The target is a DUF1990 family protein from an unclassified Microbacterium.

Target sequence: MTLPRYERGLTRHPLGDLPKGMRGAERSVAVPEYAQTAVGALITSWEFKRRAGFETPGGEPVAGQEGRLGTTVLGMHFAEPIRVVWADEHGFGYETRPGHPIYGEESFVLEDGRFTARSISRPSTLRWRLLTPVLRAMQRGVFRRYISSVESEIDRCRQVREPGVSDRPGNAK

Starting minibinder sequence: EVLKKPVIINPEKGKIAIIEIKKRGYVFEIYELEGGKEYLIAAEIIPKDEEELEDENAGSLSAEAMEEFRALIEEVFLN

Here is the predicted structure of the unmutated complex.
């Protein structure tokens, strides 16, 4: 299986034509102004990946950082190699490295009041290609967790700003 | 480029789906309508395999692509 070349960092921006054989995926949600600082802090941190169910490298994402993203399925631990392609105040993105079941890149971006999770991918080997439906289902599940985590953070921010939702005498503001 | 199919519109939810059938793949996009503007909320770009690239039906959705579109619609429109 020949792996197509692609320009690293392309998932930072809206997807155009992709390299031959690569799949693209994107999910996006509006982030109200009152939540943008908190959501920004979340999605620029490895904590965001941890909330999606991954074990992560130490520290915070920085361009060039190499590490492994881990997950546990039925008591079995899997740790797959990645490298951070970019990281700044708007988010970060990482690529998979040799040994990973997926060949590709994924980015998380908060810009213009919108959070976006964006990826390009294909199975890294013929063996993993045979499991494409399973990989697609897992990807959809992970993307749903990304959006849910951002929505939960928005909700948390809303409750802090609107203590009147539990408005009882004696509530602190 | 090949075809840009009319959208599936759900006025009750304010969302528009767009199917684009390109030479090398399919593009499915879902937009949310707000204040007269369209905001992309979901997209899938799905490559054609070698058999599909050589197929006489290159201008139509494969069964696999149709299922991917159905799954995306279910995910986004049904929440």
């Amino acid at each position: 299986m020949t792996l197509p070349r692609y320009e690293r960092g392309l998932t930072r921006h809206p997807l155009g034509d992709l390299p031959k054989g690569m799949r693209g995926a994107e999910r996006s949600v509006a982030v109200p102004e009152y939540a943008q600082t908190a959501v920004g802090a979340l999605i620029t941190s490895w904590e965001f990946k941890r909330r999606a169910g991954f074990e992560t490298p130490g520290g915070e994402p920085v361009a060039g950082q190499e590490g492994r993203l881990g997950t546990t399925v039925l008591g079995m631990h899997f740790a797959e190699p990645i490298r951070v392609v970019w990281a700044d105040e708007h988010g970060f993105g990482y690529e998979t490295r040799p040994g990973h079941p997926i060949y590709g890149e994924e980015s998380f971006v908060l810009e213009d009041g919108r959070f976006t999770a964006r990826s390009i991918s294909r199975p890294s080997t013929l063996r993993w290609r045979l499991l494409t439906p399973v990989l697609r289902a897992m990807q959809r599940g992970v993307f749903r967790r990304y959006i849910s985590s951002v929505e939960s953070e928005i909700d948390r921010c809303r409750q802090v700003r609107e203590p009147g939702v539990s408005d009882r005498p004696g509530n602190a503001k | 480029e090949v075809l840009k199919k009319p959208v599936i519109i759900n006025p009750e939810k304010g969302k528009i789906a767009i199917i684009e059938i390109k030479k090398r793949g399919y593009v499915f996009e879902i937009y949310e309508l707000e204040g007269g503007k369209e905001y992309l909320i979901a997209a899938e770009i799905i490559p054609k395999d070698e058999e599909e690239l050589e197929d006489e039906n290159a201008g139509s959705l494969s069964a696999e692509a149709m299922e991917e579109f159905r799954a995306l619609i279910e995910e986004v429109f049904l929440n």

All structures and outcomes described here were computed, and none was measured experimentally.

## Mutant 1

A43->I with L53->Q was predicted to be strongly deleterious. In the starting design, the first parent, A43 in binder strand 4 paired its backbone with target E26 and hydrogen-bonded to target R27, while L53 in helix 1 only grazed target K20. The mutant could not be docked with confidence. A branched side chain may have crowded the strand pairing, but the two effects were inseparable.

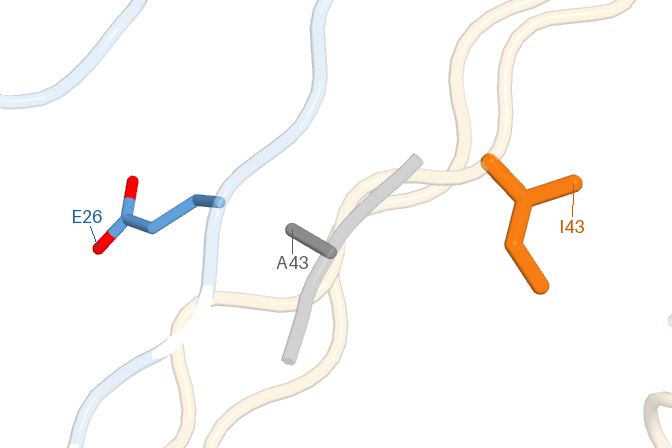
A43->I is overlaid on the parent's pose near target E26, with the old side chain gray, the new one orange and target residues blue. In every panel, a dashed line is a polar contact in that particular model; the text counts only contacts that most of the models share.

## Mutant 2

The combination of I41->T and A42->W underperformed in silico. Both strand 4 positions kept their contacts, 41 pairing with the backbone of target S28 and 42 resting against target R27. However, binder E44 and A43 lost their bonds to R27, and binder R24 lost its hydrogen bond to the target L18 backbone. The bulky indole may have nudged R27 away from its partners.

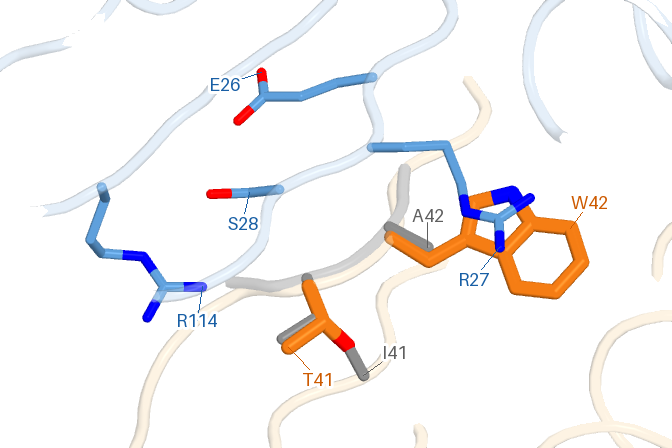
I41->T and A42->W are shown with target E26, R27, S28 and R114.

## Mutant 3

Substituting L40->M and A71->M was predicted to be very harmful. L40 in strand 4 had made a backbone hydrogen bond to target R114, and A71 in helix 2 had just reached target R140. No reliable complex emerged. Methionine can make the same backbone bond, so the old contacts offered little explanation.

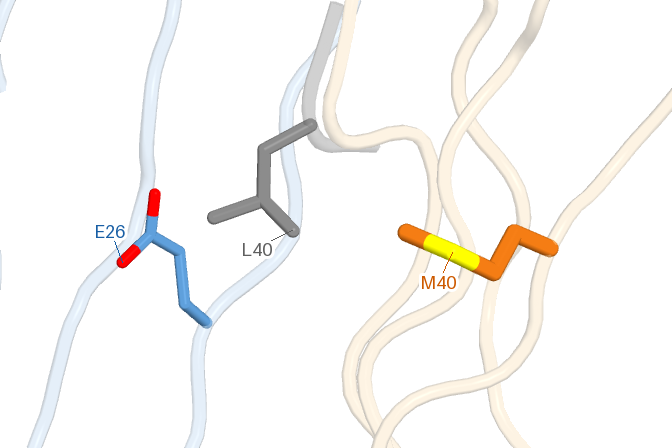
L40->M is superimposed on the parent's pose beside target E26.

## Mutant 4

With A43->K and L72->T, the mutant outperformed the parent in silico. K43 retained the backbone pairing with target E26, packed against that residue and hydrogen-bonded to the target L15 backbone, though the position's bond to R27 disappeared. Lysine plausibly suited the site because its slender chain can lie along a glutamate while its amine reaches a carbonyl.

In helix 2, T72 replaced leucine's marginal contact with target R27 by a hydrogen bond to target R140. Binder A71 also settled against R140, while binder R24 let go of target L18. Either substitution could have supplied the gain, and both were carried into the new parent.

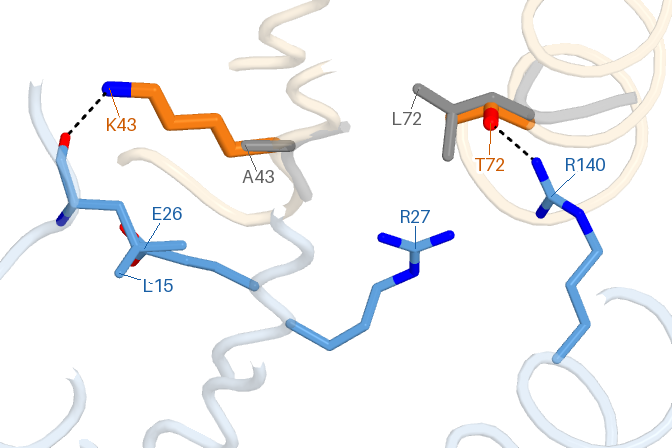
A43->K and L72->T appear with target L15, E26, R27 and R140.

## Mutant 5

G25->L together with E75->D underperformed badly in silico. G25 in binder strand 3 had no persistent target contact, whereas E75 in helix 2 formed salt bridges with target R27 and R140 and lay against R144. The mutant's placement was uncertain. Aspartate keeps the charge with less reach, while replacing a glycine can strain the binder's own fold.

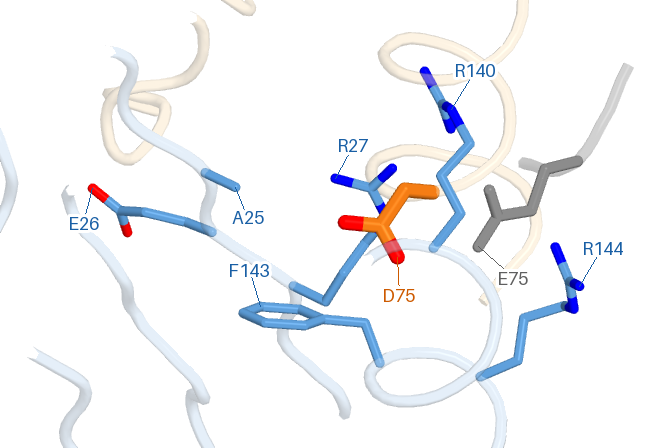
E75->D is laid onto the parent's pose among target R27, R140, F143 and R144.

## Mutant 6

A42->L and V76->A were jointly predicted to be highly deleterious. Both original residues had packed against target R27, A42 from strand 4 and V76 from helix 2. Enlarging one and trimming the other may have spoiled the fit around that arginine, although there was no trustworthy model to inspect.

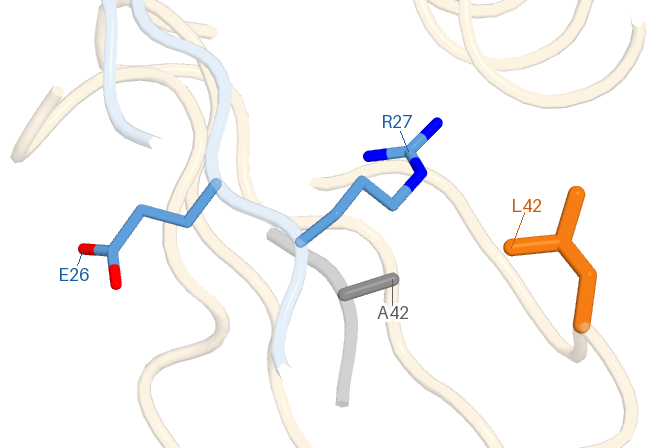
A42->L is placed on the parent's pose next to target E26 and R27.

## Mutant 7

Introducing A58->P and the reversion T72->L was predicted to be beneficial. Loop position 58 made no lasting target contact as either residue. Position 72 gave up its hydrogen bond to target R140, leaving leucine only brushing R27 and R140, so the contacts did not explain the gain. Proline may have stiffened the loop, or leucine may have better supported helix 2. This became the parent, carrying K43 and P58 with L72 restored.

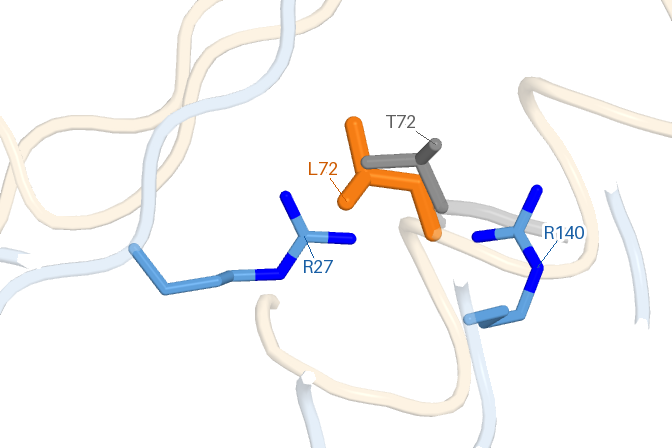
T72->L is shown beside target R27 and R140.

## Mutant 8

The pair L40->A and A42->R was predicted to do considerable harm. In strand 4, L40 had lightly contacted target E26, S28 and R114, and A42 had sat against target R27. No dependable binding mode remained. Arginine at 42 would bring bulk and like charge to R27, though losing the leucine could also have mattered.

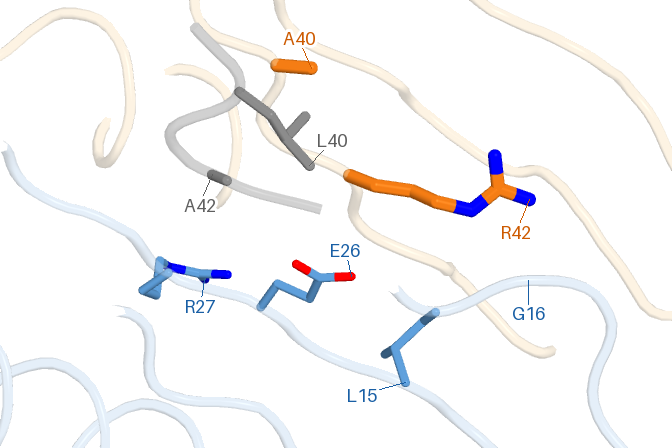
L40->A and A42->R are overlaid on the parent's pose with target L15, G16, E26 and R27.

## Mutant 9

A large drop in silico followed K43->M and E44->Q, which underperformed the parent and gave no credible complex. These neighbors in strand 4 had supplied a hydrogen bond to the target L15 backbone and a salt bridge to target R27, respectively. Methionine lacks lysine's amine and glutamine lacks glutamate's charge, so similar shape was apparently not enough at one or both positions.

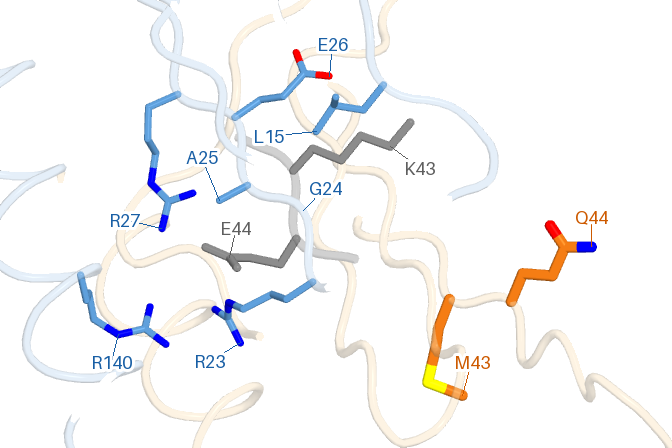
K43->M and E44->Q are set on the parent's pose near target L15, E26, R27 and R140.

## Mutant 10

Combining A42->Q with E68->S was predicted to be harmful. E68 in helix 2 had formed salt bridges with target R23, R136 and R140, whereas the short, neutral serine made no stable contact. Binder E64 picked up R23 instead. Q42 still packed against target R27 and added a hydrogen bond, but binder E44 and E75 lost their salt bridges to that arginine, and K43 stopped packing against target E26. The new bonds probably could not offset the weakened charge network.

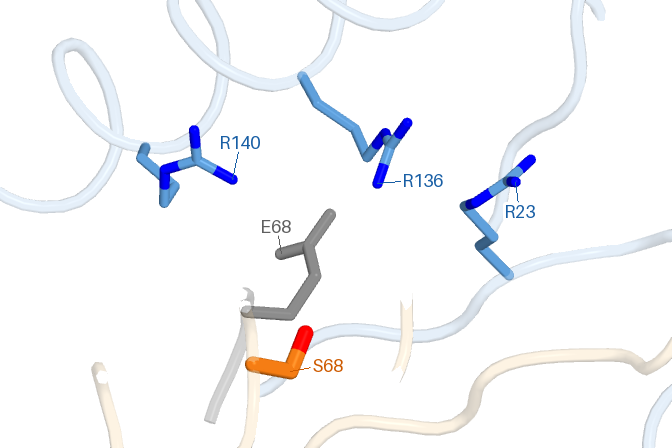
E68->S is shown with target R23, R136 and R140.

## Mutant 11

E44->K plus I45->D was predicted to be severely deleterious. Within strand 4, E44 had bridged to target R27, while I45 paired with the target G24 backbone and packed against L15 and L18. The binder found no convincing position. Both substitutions looked chemically unsuitable, one putting positive charge beside an arginine and the other a carboxylate against leucines.

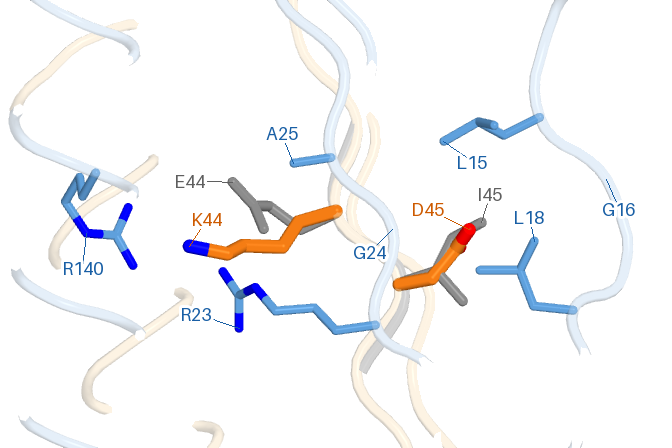
E44->K and I45->D are superimposed on the parent's pose with target L15, L18, R23, G24 and R140.

## Mutant 12

The mutant bearing E44->R and L72->Y underperformed by a wide margin in silico, and its docking was unreliable. Reversing the charge at 44 again removed a partner for target R27 and probably introduced repulsion. Tyrosine may also have crowded helix 2, where L72 had only skimmed target R27 and R140.

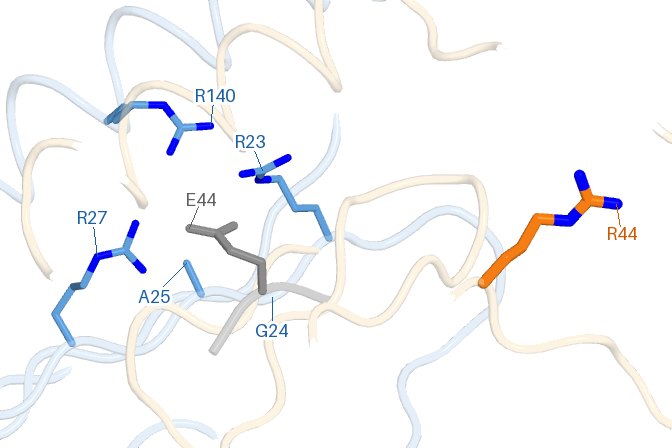
E44->R is laid onto the parent's pose near target R23, R27 and R140.

## Mutant 13

R24->D with E75->D was predicted to be essentially neutral, and the parent was retained. Binder loop residue 24 lost only a glancing contact with target K20. D75 stayed against target R144 and formed a salt bridge with it in place of R27, so the shorter acid apparently found an adequate substitute. This tolerance cast suspicion on G25->L in mutant 5, although the backgrounds differed.

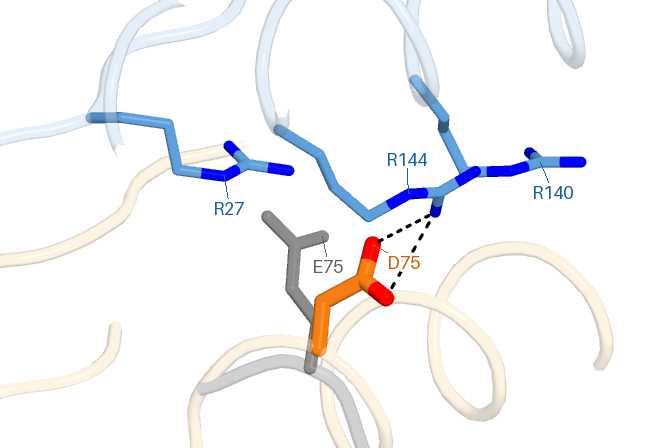
E75->D appears with target R27, R140 and R144.

## Mutant 14

Making R24->Y and I41->E was predicted to be markedly harmful. Binder R24 had scarcely reached target K20, while I41 in strand 4 paired with the target S28 backbone. No well-defined complex was obtained. Glutamate favors strands less than isoleucine and may have loosened the pairing, but the contacts did not settle the cause.

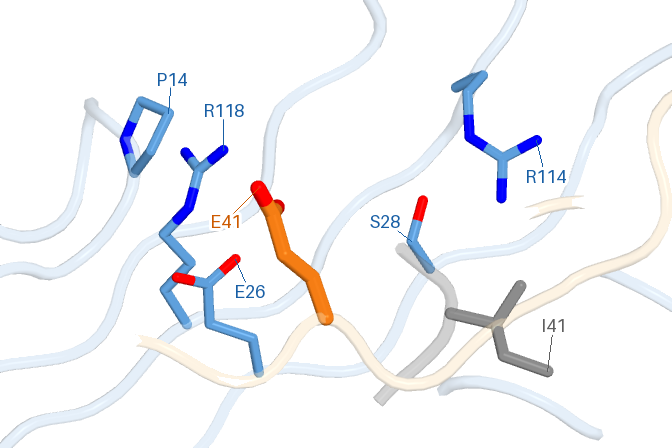
I41->E is overlaid on the parent's pose near target E26, S28 and R114.

## Mutant 15

E44->K accompanied by I46->L underperformed heavily in silico, leaving the binder's position unresolved. In strand 4, E44 had bridged to target R27 and I46 had packed against target R23. The leucine substitution was conservative, making charge reversal the likelier cause, consistent with every mutant that removed this glutamate.

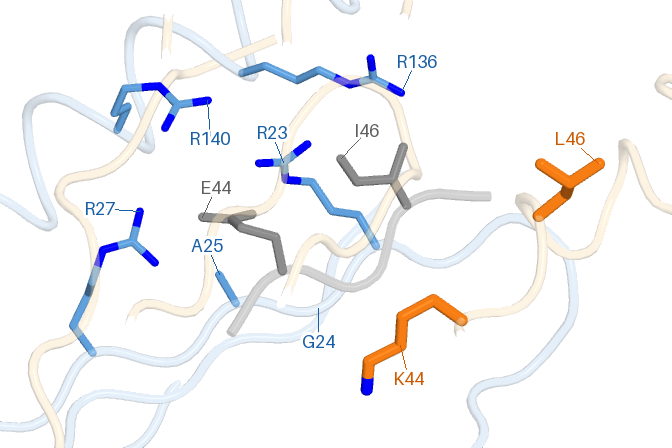
E44->K and I46->L are placed on the parent's pose among target R23, R27, R136 and R140.

## What the target wants

The best design was mutant 7, which differed from the start only by A43->K and A58->P. It far outperformed the start in silico, and its interface was predicted with confidence.

Final sequence: EVLKKPVIINPEKGKIAIIEIKKRGYVFEIYELEGGKEYLIAKEIIPKDEEELEDENPGSLSAEAMEEFRALIEEVFLN

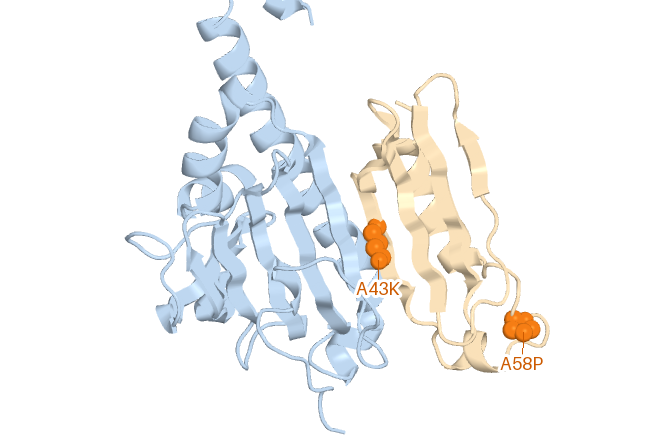
The final complex shows the target in pale blue and the binder in pale orange, with side chains differing from the start as orange spheres.

The predictions favored a binder strand pairing through positions 41, 43 and 45 with target S28, E26 and G24. Along that strand, they favored lysine at 43 reaching the target L15 backbone, hydrophobic I45 against target L15 and L18, and small alanine at 42 beside target R27. Binder Y39 packed against target R114, I46 against R23, and P47 against G21, M22 and R23.

The target's arginines appeared to call for acids: binder E44 for R27, E68 for R23, R136 and R140, and glutamate or aspartate at 75 for R27 or R144. The models argued most consistently against enlarging 42 or neutralizing or reversing the charge at 44, and more tentatively against replacing G25, I41, I45 or E68. Because substitutions always came in pairs, each of these preferences remained an inference.